# Side-chain swaps in a minibinder against an actinomycete kinase

The target is a serine/threonine protein kinase from Actinomycetes, possibly a single domain of it.

Target sequence: MNFLKKALAVGCATAAALAVTPATGNAASSPIAACGGGSYHQIDSHKLGNVATVYLLYNGTTNCVVTWRTNPGNPIRLLAAIAKQKSSGSIGPYINDDDKYTTYAGPVKVDAPGTCIDWGGGVTLNGVWTVWYDGPSHCG

Starting minibinder: EKEFFEKSFLEFVASFVKEKGIDISPEEIDGLDFKIERLSKSSLSVTFDPLAIGFKSEEEEKEFILRLLYFFRELREKLNQ

Computed backbone of the complex, before any changes:
Amino acid sequence: MNFLKKALAVGCATAAALAVTPATGNAASSPIAACGGGSYHQIDSHKLGNVATVYLLYNGTTNCVVTWRTNPGNPIRLLAAIAKQKSSGSIGPYINDDDKYTTYAGPVKVDAPGTCIDWGGGVTLNGVWTVWYDGPSHCG
Amino acid sequence: EKEFFEKSFLEFVASFVKEKGIDISPEEIDGLDFKIERLSKSSLSVTFDPLAIGFKSEEEEKEFILRLLYFFRELREKLNQ
């Protein structure tokens, strides 16, 4: 298995792993790190059973979603998704990450000053796909 | 409300498979094993087996999920009228 798709940094060239991709740096160690660290902090979360958690993080400007597996391992399909509400009240384009990952999907980000977001995620468990969303929410 | 969510989801599936030319009959669609839940005023969850629909490719399956995001929003707008 060779899925180290979550190389998080430009210039990460190597990982020492049994399923090595030489261009991969360390996958982020936490949802905060995956969103870029700094002043990001968790403002919400939703558990997808006991398989993964959808995290919503905020740094004062940017909303960031990561769907993080409880037990990293062989790649399974994960979804992280976010969209902001337009001034008209309709939803804007979703920004999503939908692929097979060992640890997490995302980060996906929007700046939504003065407006609401939709956010959510998904996971495959035993051949069954669970998709969860929340919105409009976190309006501000 | 549950019956509305379930019918709406099956209509969404039927529309998608017709558009994409996926070979699944109306009877098979009516028999899909799925669960849709309203978890709060603002949140929804759906659980289903994507293999039961018979997507032709991974890209088509990802498109289905993206369209499902918009469907959730539309469904919620109808319920809040």

All structures and outcomes here are computed predictions, and none has been checked by experiment.

1. Problem: With the starting design as the parent sequence, what does S45Q/R76V do? Solution: Predicted binding is improved. On the binder's second strand, Ser45 hardly reaches the target, whereas the longer Gln45 hydrogen-bonds to target His46 and rests against target Thr130 and Trp132. On the binder's third helix, Val76 gives up the hydrogen bond from Arg76 to the backbone of target Gly135 and only grazes the surface. Neither swap can be credited alone, and both enter the parent sequence.

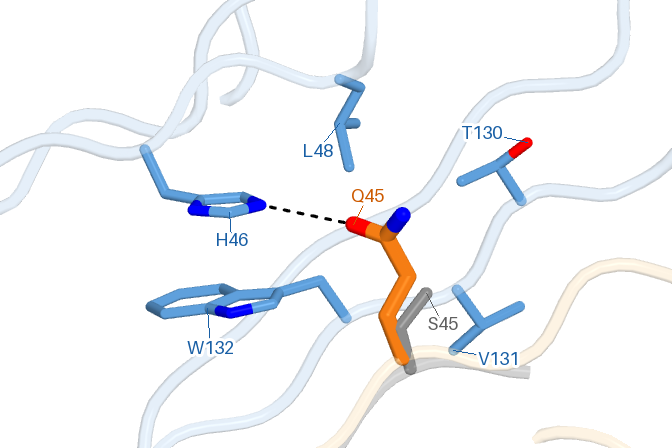
S45Q near target His46, Thr130 and Trp132, with the old side chain gray, the new one orange and target residues blue. Only one of the repeated predictions is pictured each time, with dashes for its possible hydrogen bonds; some don't hold up in repeat predictions, and the text doesn't count them.

2. Problem: How does R73W, on the third helix, fare? Solution: The mutant is a better predicted binder. Binder Arg73 forms a salt bridge with target Asp118 and a hydrogen bond to the backbone of target Gly89. Tryptophan loses both, but still lies against target Ile91 and Tyr133 and adds Ser90. A broad ring probably suits this partly nonpolar patch better than a flexible, charged chain. The swap is carried forward.

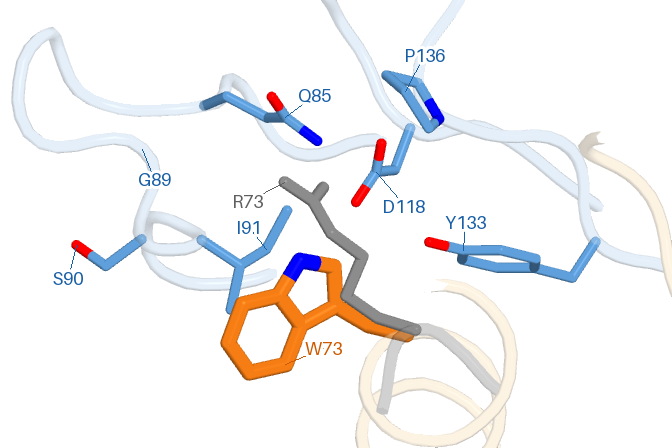
R73W with target Gly89, Ser90, Ile91, Asp118 and Tyr133.

3. Problem: What follows from F48V/P50M? Solution: Predicted binding is reduced. Binder Phe48, on the second strand, and Pro50, in the following loop, both press against target Trp129. Methionine preserves the loop's contact, but valine retains only the backbone hydrogen bond. Lost aromatic packing is a plausible cause, though replacing proline may also loosen the loop. Neither swap is kept.

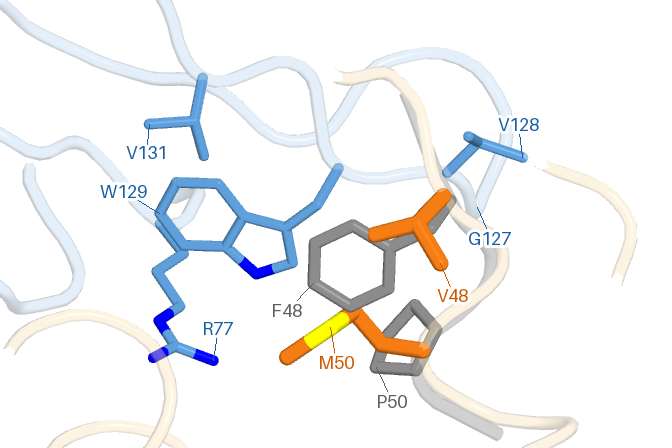
F48V/P50M with target Val128, Trp129 and Val131.

4. Problem: How does V76Q compare with the parent sequence? Solution: It is a poorer predicted binder. Binder Val76 by now sits against target Tyr133. Glutamine keeps that contact and adds a hydrogen bond to the backbone of target Gly135, while binder Glu61 loses its bond to target Trp129. The new bond may not repay the cost of drawing an amide out of water. Valine stays.

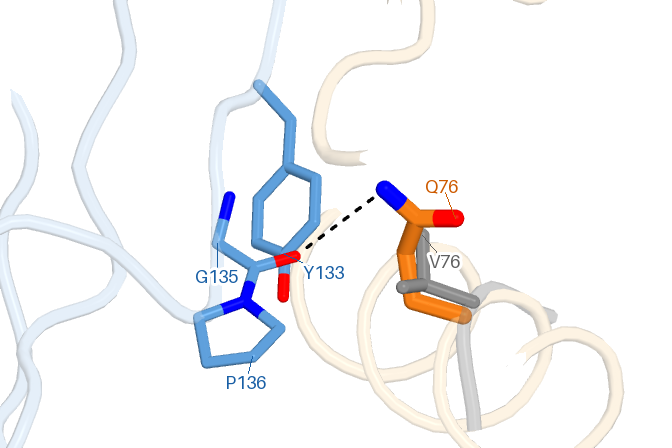
V76Q beside target Tyr133, Gly135 and Pro136.

5. Problem: What is the effect of S42A/I65V? Solution: The pair reduces predicted binding and is dropped. In a binder loop, Ala42 lacks the hydroxyl that bonds to target Asp134. On the third helix, Val65 still meets target Leu79 and Trp129, but with less bulk than isoleucine, and the bond from binder Glu61 to Trp129 disappears. A looser nonpolar fit could be responsible, although this mutant does not separate the swaps.

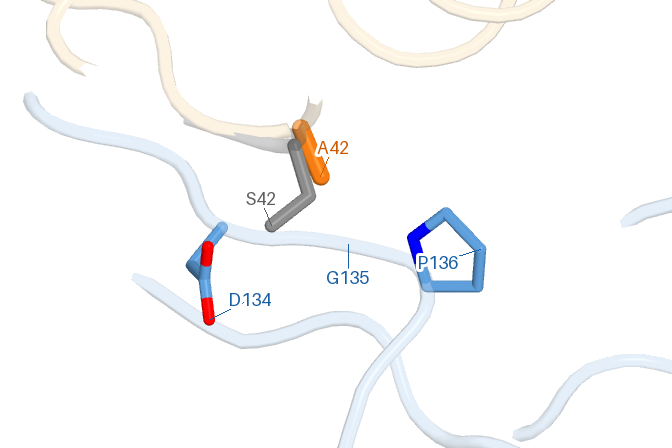
S42A beside target Asp134, Gly135 and Pro136.

6. Problem: Does L69T, on the third helix, alter predicted binding? Solution: It is essentially unchanged. Like leucine, binder Thr69 touches target Tyr94, and it adds a hydrogen bond from its backbone to that residue and a contact with target Tyr133. Elsewhere, binder Lys62 loses its salt bridge to target Asp99. Gains and losses may cancel, and the parent sequence keeps leucine.

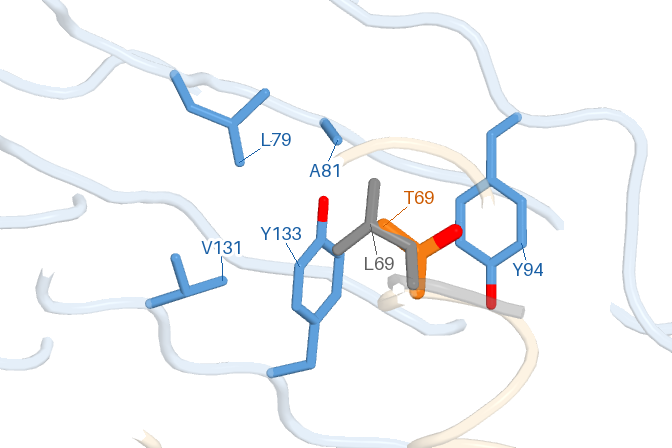
L69T among target Leu79, Tyr94 and Tyr133.

7. Problem: What happens with S42N? Solution: Predicted binding stays about level, so serine remains. Binder Asn42 trades the hydrogen bond to target Asp134 for one to the backbone of target Pro136. Its own backbone stays bonded to target Gly135, a link that needs no particular side chain.

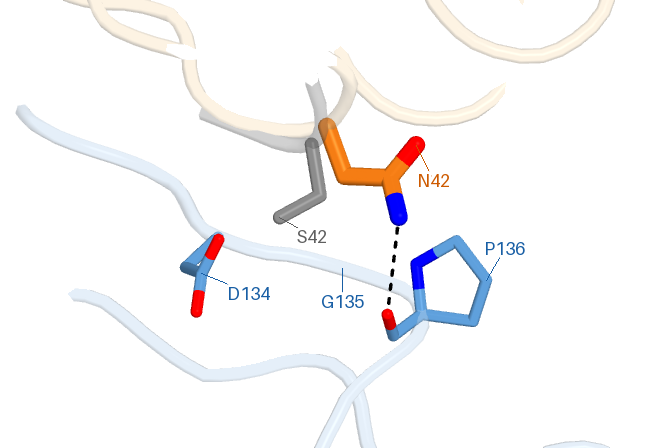
S42N beside target Asp134, Gly135 and Pro136.

8. Problem: How does I65F/W73L fare? Solution: This mutant is a far poorer predicted binder. Binder Phe65 keeps target Trp129 and reaches Val131, but leaves Leu79. Binder Leu73 holds on to target Ile91 and Tyr133 without covering Ser90, and binder Tyr70 and Val76 lose packing too. Adding bulk at one site and removing it at another may unseat the third helix, but the blame cannot be divided. Both swaps are discarded.

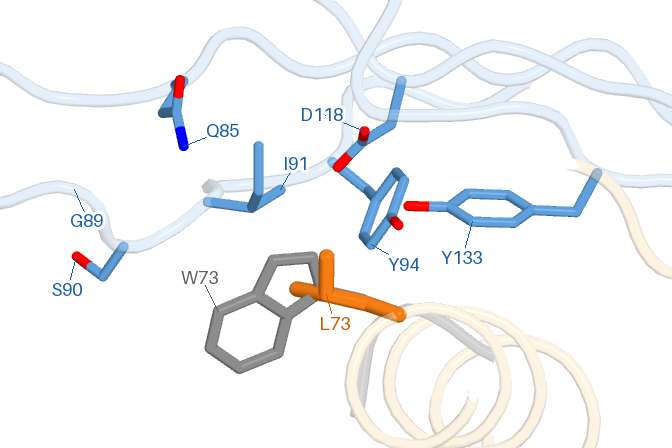
W73L with target Ser90, Ile91 and Tyr133.

9. Problem: What does S42M do? Solution: It leaves predicted binding about the same and is not adopted. Binder Met42 loses the hydrogen bond to target Asp134, leans on target Pro136 and preserves the backbone link to target Gly135. The serine hydroxyl thus looks dispensable, which points toward I65V as the likelier liability in the fifth mutant.

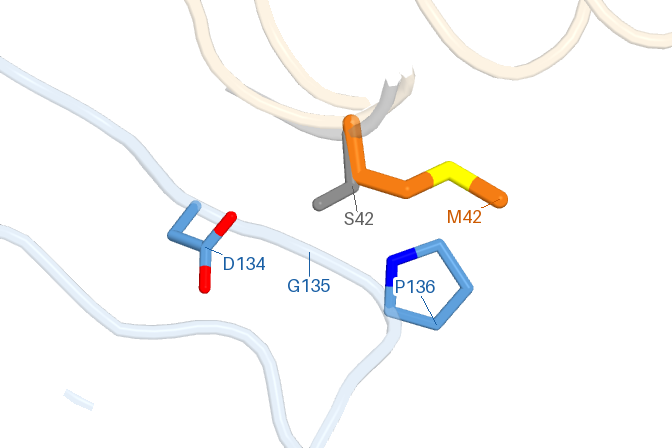
S42M beside target Asp134, Gly135 and Pro136.

10. Problem: What comes of F5M, on the binder's first helix? Solution: Predicted binding is improved. Neither phenylalanine nor methionine makes a lasting contact with the target here, although binder Thr47 regains a hydrogen bond to target Thr130 that vanished in the first mutant. A shift within the binder's fold is possible, but the contacts do not establish the cause. Met5 joins the parent sequence.

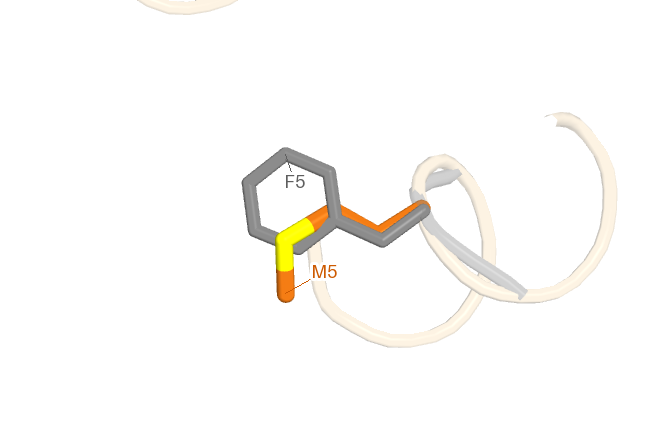
F5M, with the old binder laid onto the new pose and no target residue near enough to draw.

11. Problem: How does E74I, on the third helix, compare? Solution: Predicted binding is effectively unchanged. Neither side chain engages the target steadily, which may explain why removing the charge matters little. Binder Leu66 and Leu69 pick up contacts with target Tyr94 and Leu79, respectively, to no evident benefit. The parent sequence stands.

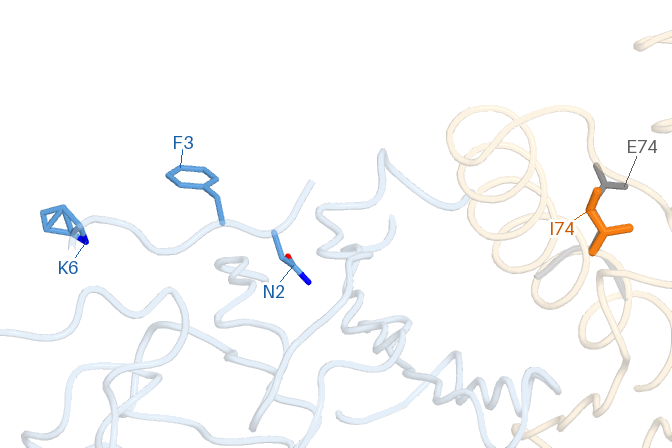
E74I with target Asn2, Phe3 and Lys6.

12. Problem: What is the result of F71I? Solution: The mutant is a comparable predicted binder and is set aside. Although binder position 71 lies on the third helix, neither the ring nor its branched replacement settles against the target, and the interface is undisturbed.

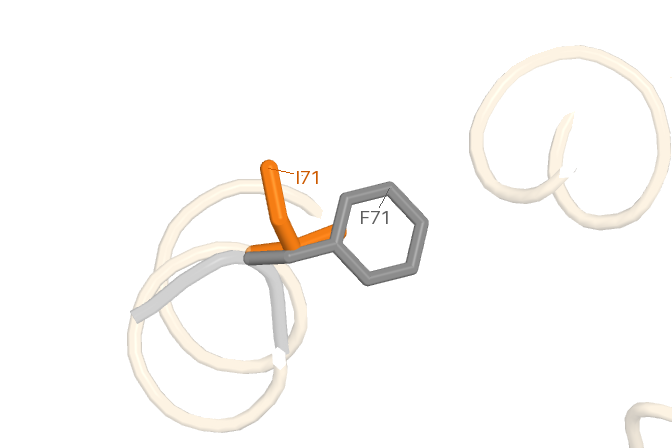
F71I, with the old binder overlaid on the new pose and no target residue close enough to show.

13. Problem: Does R67K make a difference? Solution: Predicted binding holds steady. The swap conserves a positive charge on the third helix, where neither arginine nor lysine has a consistent partner on the target. The binder keeps Arg67.

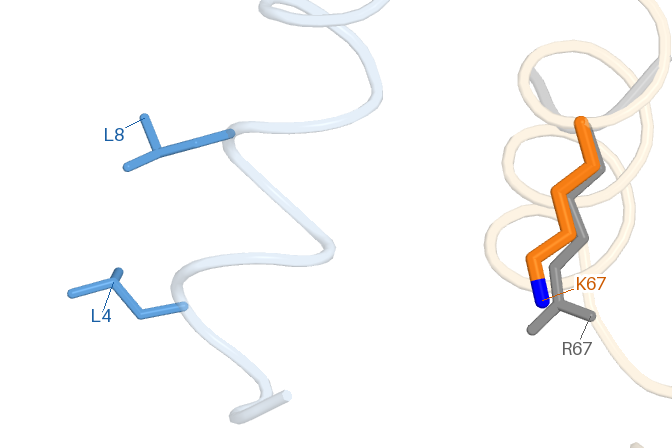
R67K with target Leu4 and Leu8.

14. Problem: What does E74D do? Solution: There is no appreciable change in predicted binding, and glutamate stays. The shorter acid, like glutamate and isoleucine, forms no stable contact with the target, suggesting that binder position 74 tolerates quite different chemistries.

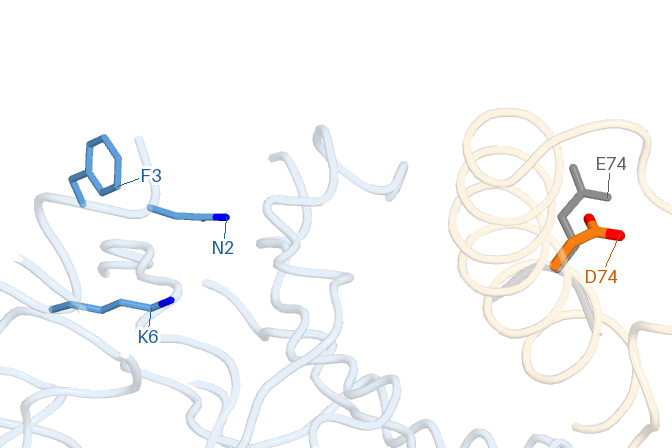
E74D with target Asn2, Phe3 and Lys6.

15. Problem: How does Y70N, on the third helix, fare? Solution: Predicted binding is reduced. Binder Tyr70 lies against target Ile91 and Tyr94 and hydrogen-bonds to the backbone of the latter. Asparagine only brushes these residues, and is probably too short to supply either the packing or the bond. Tyrosine is retained.

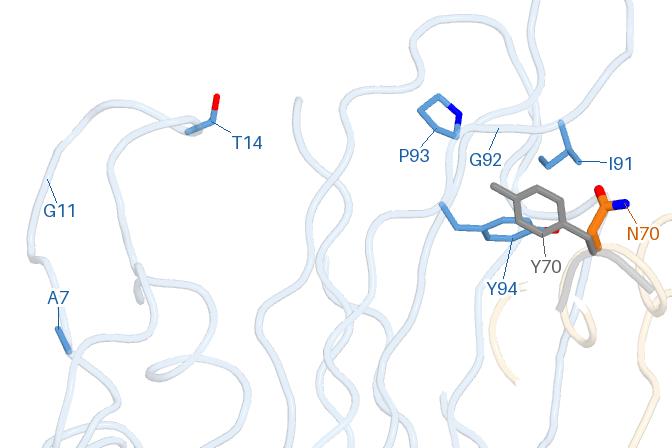
Y70N near target Ile91, Gly92, Pro93 and Tyr94.

16. Problem: And what of Y70E? Solution: It too is a poorer predicted binder and is not kept. Binder Glu70 reaches target Tyr94 but loses the bond to its backbone and the contact with target Ile91. A carboxylate offers neither a ring nor a hydrogen-bond donor, which likely matters here. New packing by binder Phe55, Glu61 and Phe64 around target Trp129 does not compensate.

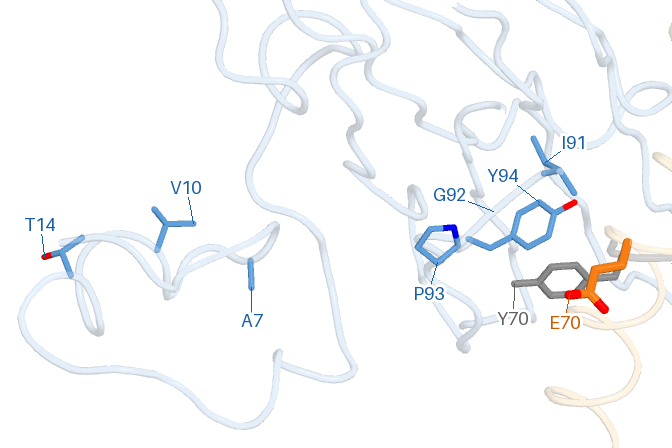
Y70E near target Ile91, Gly92, Pro93 and Tyr94.

17. Problem: What is the effect of S42I/F48I? Solution: Predicted binding is roughly unchanged. Binder Ile42 touches target Asp134 without bonding to it and keeps the backbone link to target Gly135. Binder Ile48 maintains both the backbone bond and the packing with target Trp129, unlike the earlier valine. Sufficient nonpolar reach may therefore matter more than aromaticity, though both mutants carry a second swap. The parent sequence is left as it is.

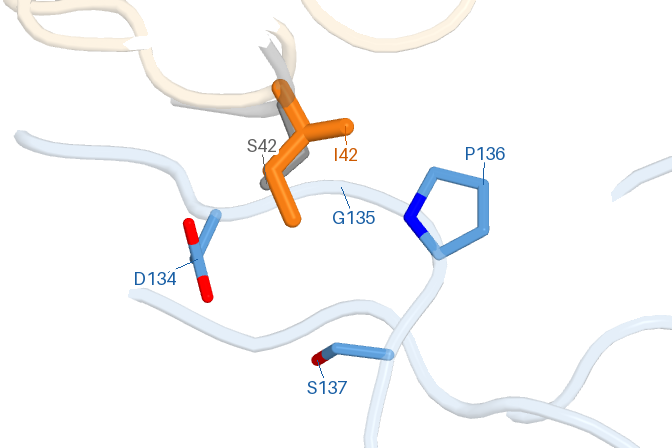
S42I beside target Asp134, Gly135, Pro136 and Ser137.

18. Problem: How does F72L, on the third helix, compare? Solution: The mutant is about as good a predicted binder as the parent sequence. Binder Phe72 spans target Val131 and Tyr133, while leucine meets only Tyr133, so the Val131 contact appears to add little. Phenylalanine remains.

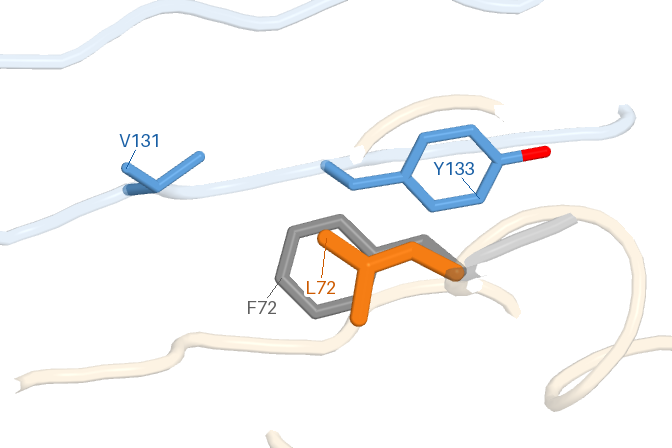
F72L with target Val131 and Tyr133.

19. Problem: What happens with I65M? Solution: The swap reduces predicted binding and is dropped. Binder Met65 keeps target Leu79 and Trp129 and adds Val131. However, binder Thr47 and Glu61 lose their hydrogen bonds to target Thr130 and Trp129, and binder Trp73 parts from target Tyr133. Taken with the valine and phenylalanine mutants, this suggests that isoleucine's particular size and shape help seat the helix.

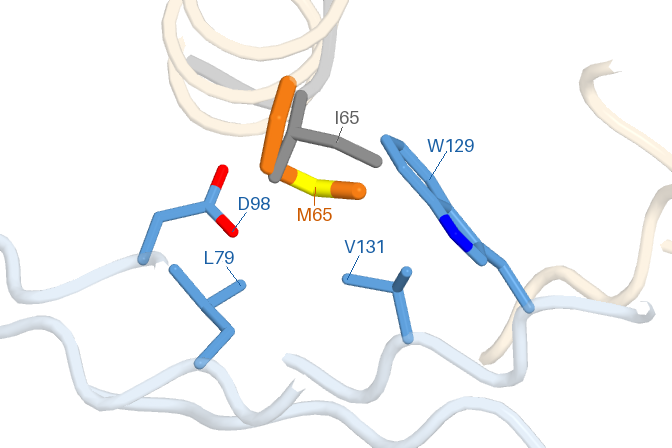
I65M among target Leu79, Asp98, Trp129 and Val131.

The best design overall is the tenth mutant, which carries F5M/S45Q/R73W/R76V. It is a far better predicted binder than the start, and its interface is modelled with confidence.

Final sequence: EKEFMEKSFLEFVASFVKEKGIDISPEEIDGLDFKIERLSKSSLQVTFDPLAIGFKSEEEEKEFILRLLYFFWELVEKLNQ

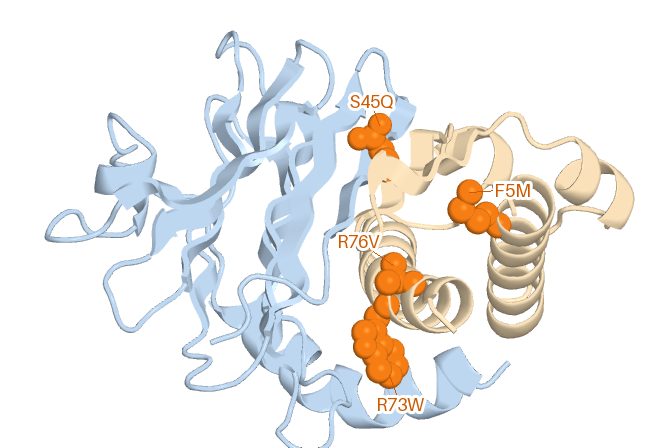
The final complex, with the target pale blue, the binder pale orange and the side chains that differ from the start as orange spheres.

The predictions favor a binder that pairs a strand with the target and lays a helix alongside. Binder Leu44, Val46 and Phe48 form backbone hydrogen bonds with target Tyr133, Val131 and Trp129. On that strand, position 48 seems to need a nonpolar side chain large enough to reach target Trp129, and Gln45 offers a polar link to target His46, though its benefit appears only together with R76V.

On the binder's helix, the predictions favor Ile65 against target Leu79 and Trp129, Tyr70 against target Ile91 and Tyr94, Trp73 across target Ser90, Ile91 and Tyr133, and valine over glutamine at 76. Away from the interface, Met5 is preferred for reasons that remain unclear. Binder positions 42, 67, 69, 71, 72 and 74 tolerate the single swaps tried.

The changes to avoid are reshaping binder Ile65, replacing Tyr70 with a smaller polar residue and, probably, shrinking Phe48 to valine. Every poorer predicted binder also loses the hydrogen bond from binder Glu61 to target Trp129, so that bond is worth preserving, although it may be a sign of a good fit rather than its cause.